Biochemist: A methionine at the very start of the chain lies in the site on this target, a HIT domain-containing protein from Corynebacterium.

The target reads: MASVFSKIINGELPARFVYRDETCVAFLSIEPLRYGHTLVVPIEEVDKWTDLDPQTWAHLNEVALEIGGAIKTAFNTPRTGYIIAGFDVPHTHIHLFPTEKMEEYDFAKAFDADNTDDAAMDEAAARIRQHLGCNEEGFREED

The starting binder, a 64-residue minibinder, reads: RLSRAELKKLLYKAWKQIYKLELAYERAKNSGKFSKSDYKAFKEIYERLFKYYKKIYSAYYASQ

Folding the sequences together gives this model.
């Protein structure tokens, strides 16, 4: 069975996209640590990041760097957190989230999907897209 | 008949339930204690929820 992220990528499930190219997508986590928590995900369904093609891995991190800068600015936090865990969804994903203290690195304290404010989630995605120059599908607008 | 706003709320609610079910499945599978009967039960619940989601999806985008 395809991962939930592959279902999002192929359009079976919705997501709040903030970035998209031919190699990867980025969209908001539905269980955010903080509003603005974004997942950078390769289109290729590879479970463990250590099994990725090196060029794909490098590209994910180039994208993560740009999105991480946008998150820091959009949410005015001193840092953007970066985590790869991978125990819940067997599809490589980089967690990027606005953060100001170590205690926020705790998935047990993340919002449950039913407890997020949809308007705030929409606003967070729009804010990140605006800083990246991307449309609602995640594509850069000068393309 | 439901309004577009009401359909949008239902669409997001169904989507969140599908996502939670997918995560619960992956955690159970990774536990090493996930039987064939557990998988069958999960698949039945998932298919019902996904059919409901697709009905709302179709209604919402048809009303544009």
């Amino acid at each position: 069975m395809a991962s939930v992220f592959s279902k999002i990528i192929n359009g079976e499930l919705p997501a709040r996209f903030v970035y998209r190219d031919e190699t990867c997508v980025a969209f908001l986590s539905i269980e955010p640590l903080r509003y603005g928590h974004t997942l950078v995900v390769p289109i290729e369904e590879v479970d463990k990041w250590t099994d990725l093609d090196p060029q794909t891995w490098a590209h994910l991190n180039e994208v993560a760097l740009e999105i991480g800068g946008a998150i820091k600015t959009a949410f005015n936090t001193p840092r953007t957190g970066y985590i790869i865990a991978g125990f819940d969804v067997p599809h490589t994903h980089i967690h990027l989230f606005p953060t100001e203290k170590m205690e926020e690195y705790d998935f047990a304290k993340a919002f449950d999907a039913d407890n997020t404010d949809d308007a705030a989630m929409d606003e967070a995605a729009a804010r990140i897209r605006q800083h990246l120059g991307c449309n609602e599908e995640g594509f850069r607008e000068e393309d | 008949r439901l309004s577009r706003a009401e359909l949008k709320k239902l669409l997001y609610k169904a989507w969140k339930q599908i996502y939670k079910l997918e995560l619960a499945y992956e955690r159970a599978k990774n536990s090493g204690k996930f039987s064939k009967s557990d998988y069958k039960a999960f698949k039945e619940i998932y298919e019902r929820l996904f059919k409901y989601y697709k009905k709302i999806y179709s209604a919402y985008y048809a009303s544009q």

How do they meet?

Structural biologist: The binder's first helix runs past target M1, V4, L13, P14 and I30 and reaches acidic loops around D88 and D114, while its second helix adds contacts near the target's N-terminus. All structures and outcomes here are computed predictions, with no measurement behind them. Each variant mutates the template, meaning the best binder so far, and is compared with it.

Biochemist: Take Q17R+Y25F, both in the first helix. Q17 grazes target D114, and Y25 rests on target M1. Would the binder bind better or worse?

Structural biologist: Neither, it is predicted to be similar, so the template stays. R17 finds no lasting partner and F25 only brushes target M1. New contacts, binder K16 to target T116 and binder F50 to target L13, may compensate.

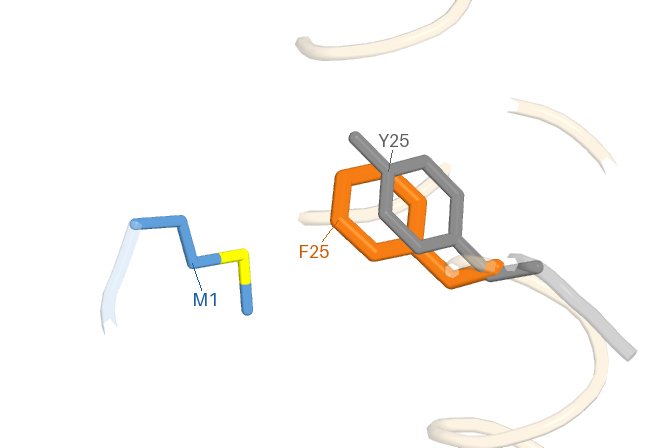
Y25F near target M1, with the old side chain gray, the new one orange and target residues blue. Each close-up shows one of several predicted models, with close polar atoms joined by dashes; the discussion ignores those that don't recur across predictions.

Biochemist: In Q17K+E22L+L23V, Q17 changes again. E22 lies against target V4 and forms a salt bridge with K7, while L23 skims target E31 and V89. Is binding lower or higher?

Structural biologist: Higher, by prediction, and this becomes the template. L22 keeps target V4, V23 meets target D88, and K17 has no steady partner. Binder Y25 loses target M1. Leucine may suit the nonpolar valine better than a carboxylate does, but no mutation is isolated.

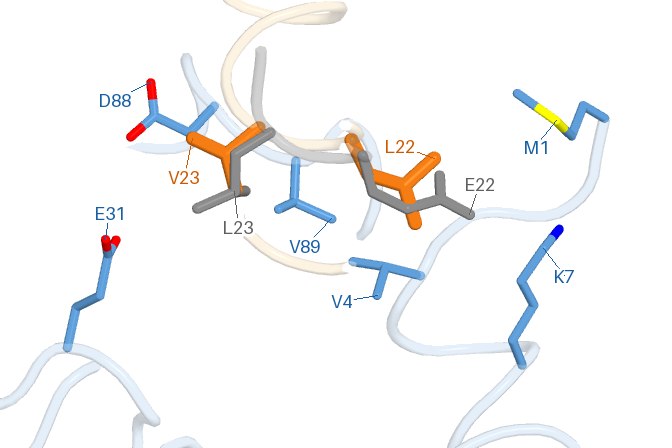
E22L and L23V with target M1, V4, K7, E31, D88 and V89.

Biochemist: K20 forms salt bridges with target D112 and D114. What is your verdict on K20Q: help, hindrance or neither?

Structural biologist: Neither, in the prediction. Q20 merely grazes that loop, but binder K17 now pairs with target D114, perhaps covering the loss. The template keeps K20.

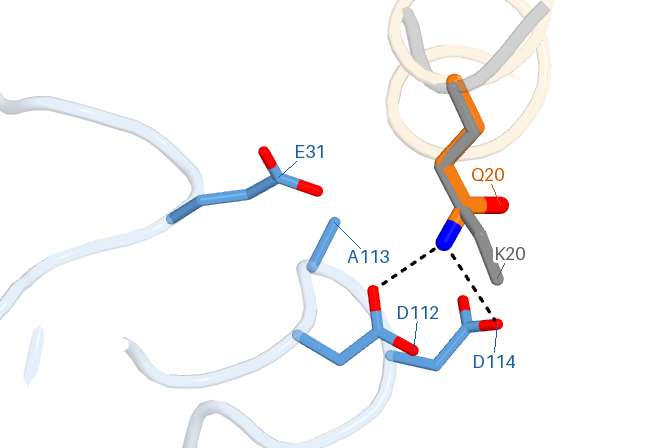
K20Q with target E31, D112, A113 and D114.

Biochemist: Further along that helix, R27 leans on target D88 and pairs with its charge. Does R27M make a weaker binder?

Structural biologist: Not weaker, just equivalent as modelled, and it isn't adopted. M27 holds no contact, and binder V23 also leaves target D88. That salt bridge seems dispensable, as water-exposed ones often are.

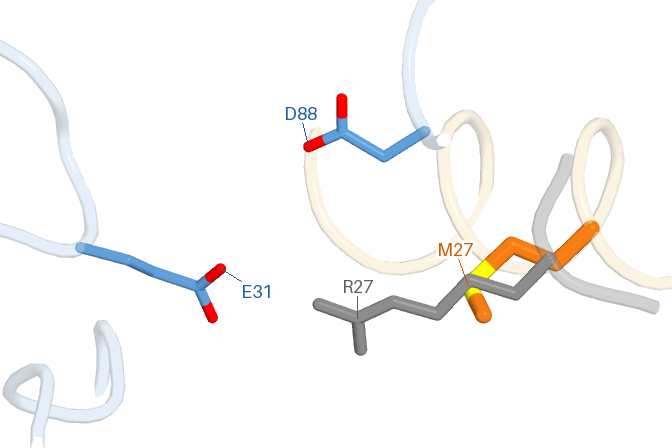
R27M near target E31 and D88.

Biochemist: F50, in the second helix, sits against target L13. Is F50M a neutral change?

Structural biologist: No, it is predicted to be beneficial, and M50 joins the template. It touches the same leucine, so the contacts alone don't explain the gain. A flexible nonpolar chain may fit there more comfortably than a rigid ring.

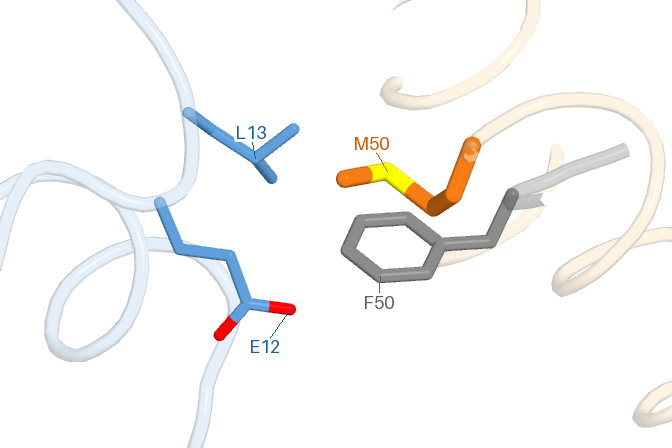
F50M with target E12 and L13.

Biochemist: F42, also in the second helix, touches target M1. Better or worse after F42W?

Structural biologist: Predicted binding is similar, so F42 stays. W42 still meets target M1, and binder Y25 regains it. The chain end apparently has room for a larger ring without rewarding it.

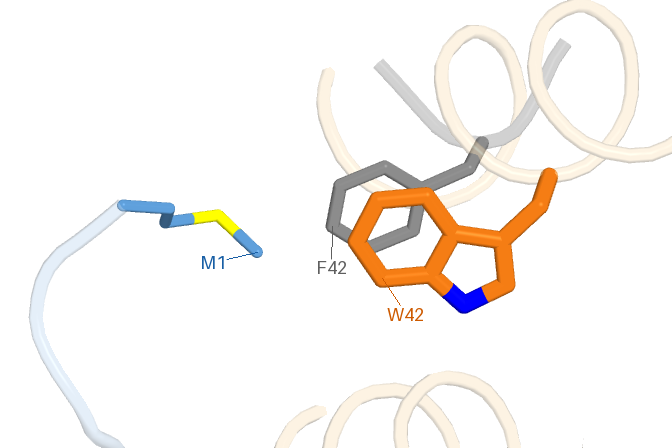
F42W beside target M1.

Biochemist: Y46, one turn on, has only light contact with target K7 and E12. Is binding lower or higher with Y46D?

Structural biologist: Much lower, the prediction says, and the template is unchanged. D46 forms a salt bridge with target K7 and touches M1, while binder F42 loses that methionine. Possibly the ring supports local packing in a way a short, charged side chain cannot.

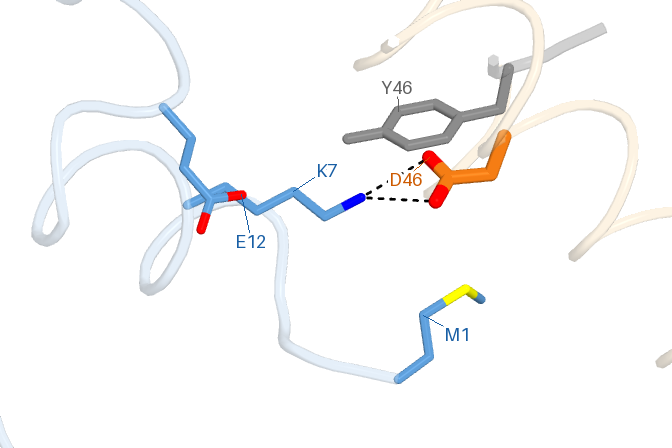
Y46D with target M1, K7 and E12.

Biochemist: Back in the first helix, Y19 nestles against target V4, I30 and E31. Is Y19R a help or a hindrance?

Structural biologist: A major predicted hindrance, so Y19 stays. The binder can no longer be placed reliably, leaving no new contacts to describe. Arginine might in principle pair with target E31, but the neighboring valine and isoleucine probably favor a ring over a charge.

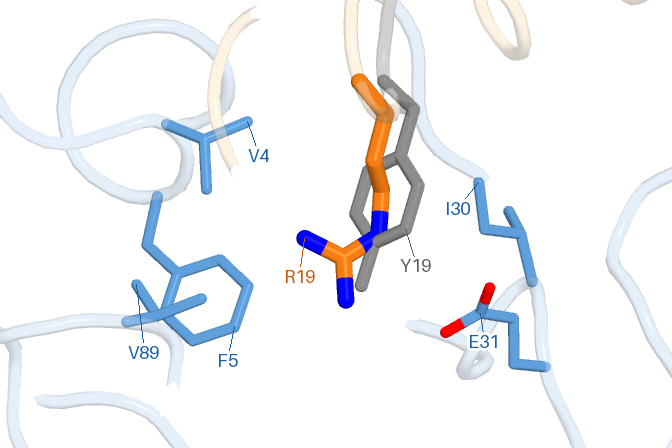
Y19R with target V4, F5, I30, E31 and V89.

Biochemist: Y19W+F42M changes that same tyrosine and the phenylalanine on target M1. Is the binder weaker?

Structural biologist: Yes, it is expected to be weaker, and both are dropped. W19 adds target F5 and V89 and a hydrogen bond to E31, and binder R27 leans on target D88. However, M42 has no stable contact, and binder K16 loses its hydrogen bond to target A113's backbone. Either mutation could be responsible.

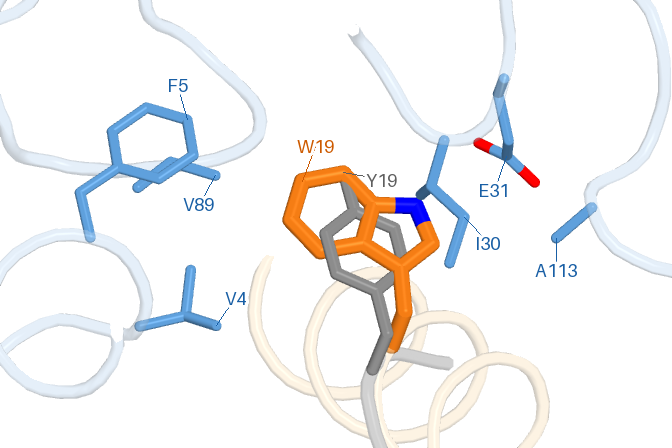
Y19W with target V4, F5, I30, E31, V89 and A113.

Biochemist: Now K8R+L22E. K8, early in the first helix, pairs with target D122, and L22 contacts target V4 and K7. Is that neutral?

Structural biologist: No, it is detrimental in the prediction, so the template stands. R8 keeps the salt bridge but approaches target R16, another positive charge. E22 pairs with target K7 and hydrogen-bonds to V4's backbone, and binder K16 bonds to target T116. Repulsion, the loss of leucine, or both may outweigh these polar gains.

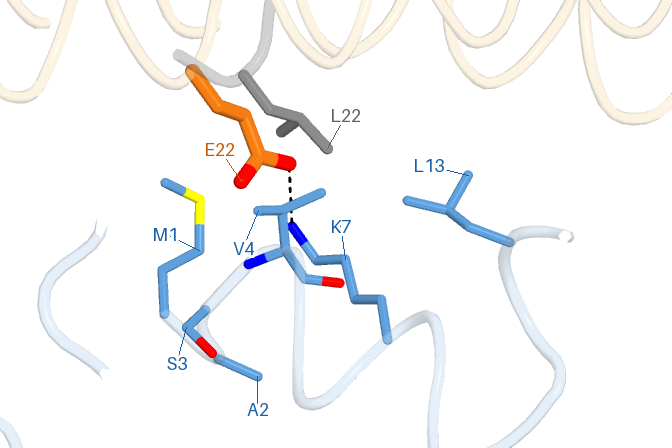
L22E with target M1, A2, S3, V4, K7 and L13.

Biochemist: Y12 lies on target D118 and hydrogen-bonds to D122. Would Y12D bind better or worse?

Structural biologist: Better, as computed, and D12 enters the template. Local contacts don't explain it, since the aspartate sits near the like charge of target D118. Binder Y25 gains target M1 and binder M50 gains target E12, so the binder may settle differently without the ring.

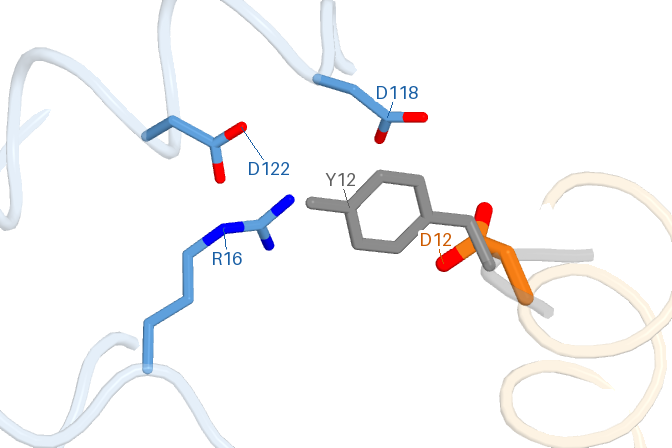
Y12D with target R16, D118 and D122.

Biochemist: In Y25T+Y46L+K54R, both tyrosines currently touch target M1, and K54, in the second helix, brushes target E12. Lower or higher?

Structural biologist: Predicted binding is far lower, and none is kept. T25 and L46 lose steady contact, while R54 lies along target E12. Binder K17 and E47 gain salt bridges, but binder W15 leaves target I30, binder I18 leaves target L13, and binder K16 loses its backbone bond. New ion pairs seem poor compensation for lost nonpolar packing.

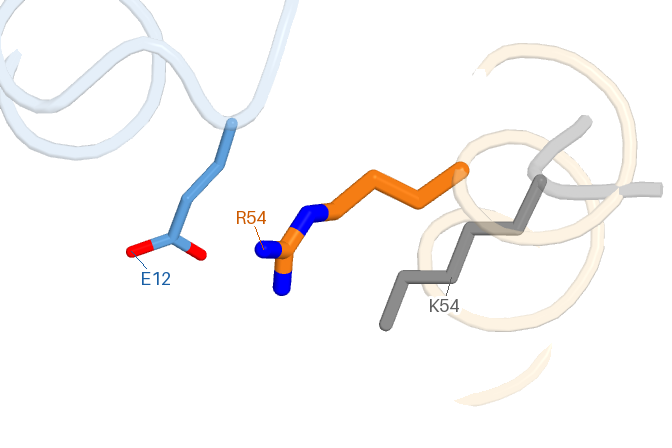
K54R beside target E12.

Biochemist: Consider K20L+Y25Q+E26D. K20 pairs with target D112 and D114, Y25 covers target M1, and E26 rests on target D88 and P90. Your verdict?

Structural biologist: A predicted hindrance, leaving the template alone. L20 and Q25 make only glancing contacts, and D26 keeps just target P90. Binder Y19 and L22 gain neighbors, but binder W15 loses target V4, I8 and L13. That shift may be the cost, though I can't assign it to one mutation.

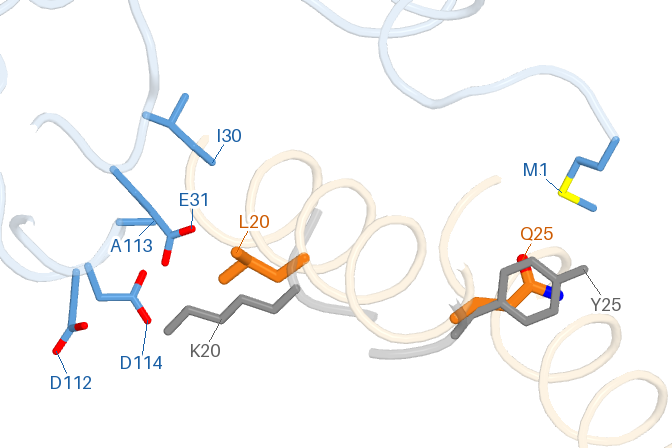
K20L and Y25Q with target M1, I30, E31, D112, A113 and D114.

Biochemist: E26T+Y57R alters that same glutamate, plus a second-helix tyrosine with no regular target contact. Does it weaken binding?

Structural biologist: It is predicted to strengthen it, in fact, and this is the new template. T26 keeps target D88 and P90 and hydrogen-bonds to D88's backbone. R57 bonds to target E12's backbone, and binder Y46 to target K7. These bonds may help, as may removing a negative charge beside target D88, but the mutations' shares are unknown.

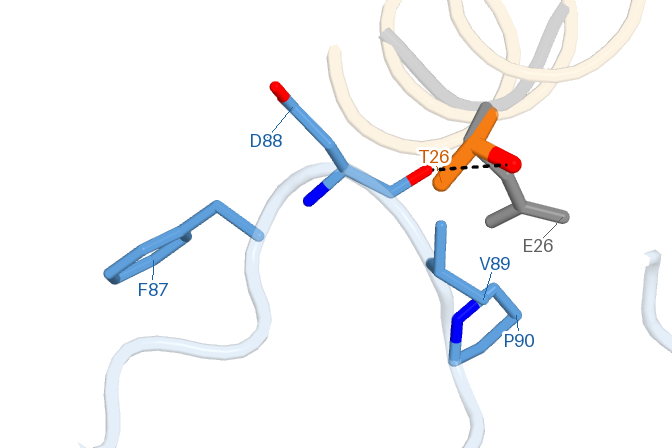
E26T with target F87, D88, V89 and P90.

Biochemist: N30, late in the first helix, just reaches target F87. Is N30R neutral?

Structural biologist: Yes, neutral as modelled, so N30 stays. R30 lies against target F87 and hydrogen-bonds to its backbone. Perhaps fixing a long, flexible side chain costs as much as those contacts return.

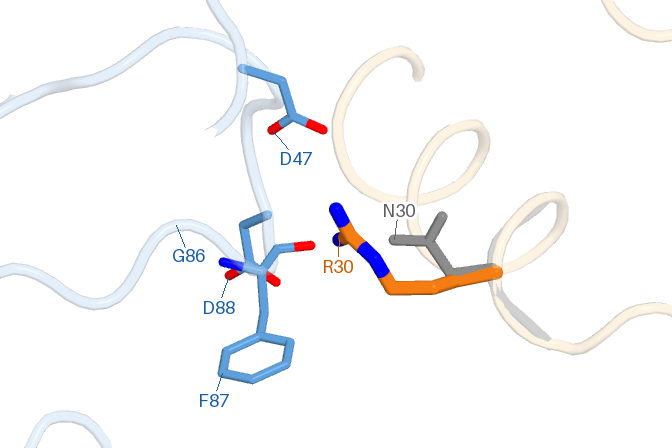
N30R with target D47, G86, F87 and D88.

Biochemist: I56, in the second helix, has no consistent target contact. Better or worse after I56L?

Structural biologist: Neither, it should be similar by prediction, and I56 is retained. L56 makes no steady contact either, so this conservative swap probably goes unnoticed at the interface.

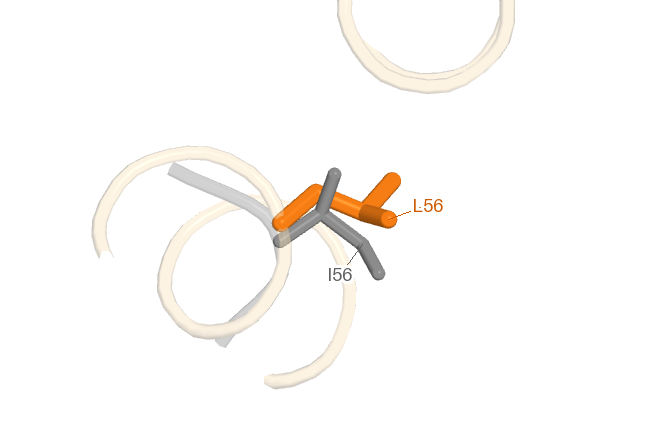
I56L, with no target residue close enough to be drawn.

Biochemist: W15, in the first helix, contacts target V4, I8, L13, P14 and I30. Is binding lower or higher after W15G?

Structural biologist: Lower, as computed, so W15 stays. G15 scarcely reaches target P14. Binder Y19 picks up target F5 and I8 but loses E31, and binder K54 loses its salt bridge with target E12. Glycine presumably leaves the nonpolar patch unfilled and may loosen the helix.

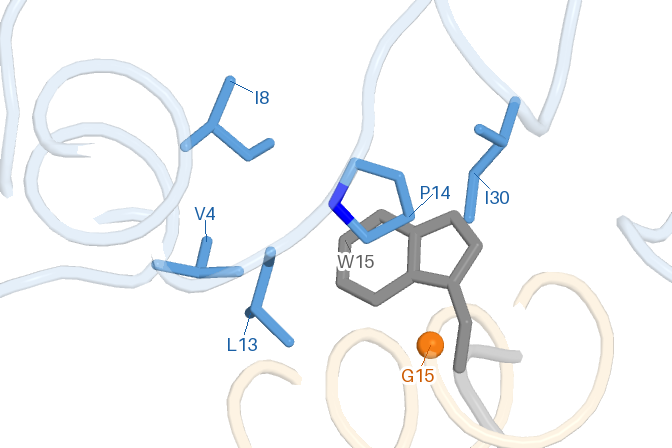
W15G with target V4, I8, L13, P14 and I30.

Biochemist: L21N+N30R combines a first-helix leucine lacking steady target contact with the asparagine beside target F87. Help or hindrance?

Structural biologist: A hindrance in the prediction, and it isn't kept. R30 pairs with target D47 and bonds to F87's backbone, while N21 finds no partner. Binder F42, Y46 and K54 all lose interactions. Since N30R alone is neutral, suspicion falls on L21N, which may disturb packing between the binder's helices.

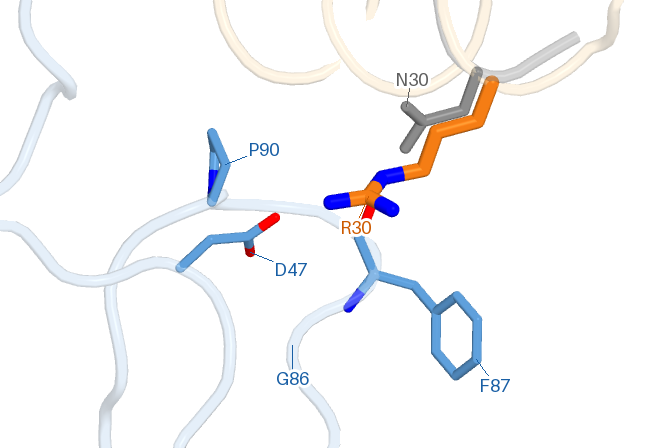
N30R with target D47, G86, F87 and P90.

Biochemist: In L11R+I18V, both in the first helix, L11 has no lasting target contact and I18 lies against target L13. Is this a weaker binder?

Structural biologist: Yes, it is predicted to be weaker, so the template holds. R11 reaches target P14, and V18 still meets target L13. The contacts don't settle why: valine may fill the space less well, or the binder's fold may miss L11.

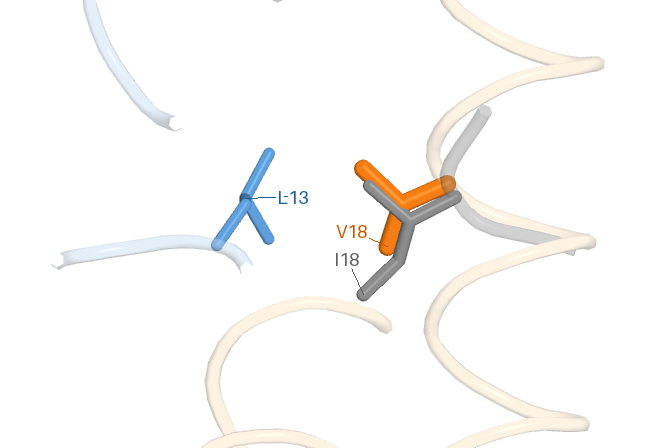
I18V beside target L13.

Biochemist: Which design comes out best overall?

Structural biologist: The one carrying Y12D+Q17K+E22L+L23V+E26T+F50M+Y57R. It is predicted to bind far better than the start, with a confidently modelled interface.

Its sequence is: RLSRAELKKLLDKAWKKIYKLLVAYTRAKNSGKFSKSDYKAFKEIYERLMKYYKKIRSAYYASQ

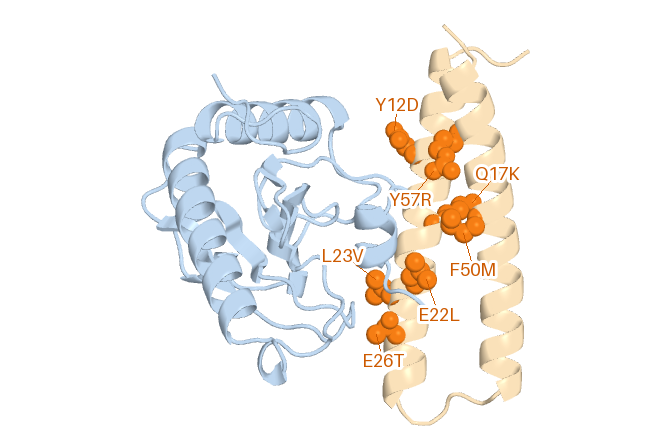
The final complex, target pale blue and binder pale orange, with side chains that differ from the start as orange spheres.

Biochemist: So what does this target want from a binder?

Structural biologist: The predictions favor tryptophan at binder position 15 and tyrosine at 19, covering the nonpolar patch around target V4, L13 and I30. Binder I18, L22 and M50 surround them, with methionine preferred to phenylalanine at 50. Near target M1 and K7, the predictions favor keeping binder Y46, and probably rings at 25 and 42. Binder T26 and R57, which bond to the target's backbone, are favored as a pair, and aspartate beats tyrosine at 12 for unclear reasons. The salt bridges from binder K20 and R27 each look replaceable.

Avoid glycine at binder position 15, arginine at 19 and aspartate at 46, and be wary of polar replacements for leucines such as binder L21, even away from the target. Above all, the predictions argue against trading nonpolar packing for extra salt bridges.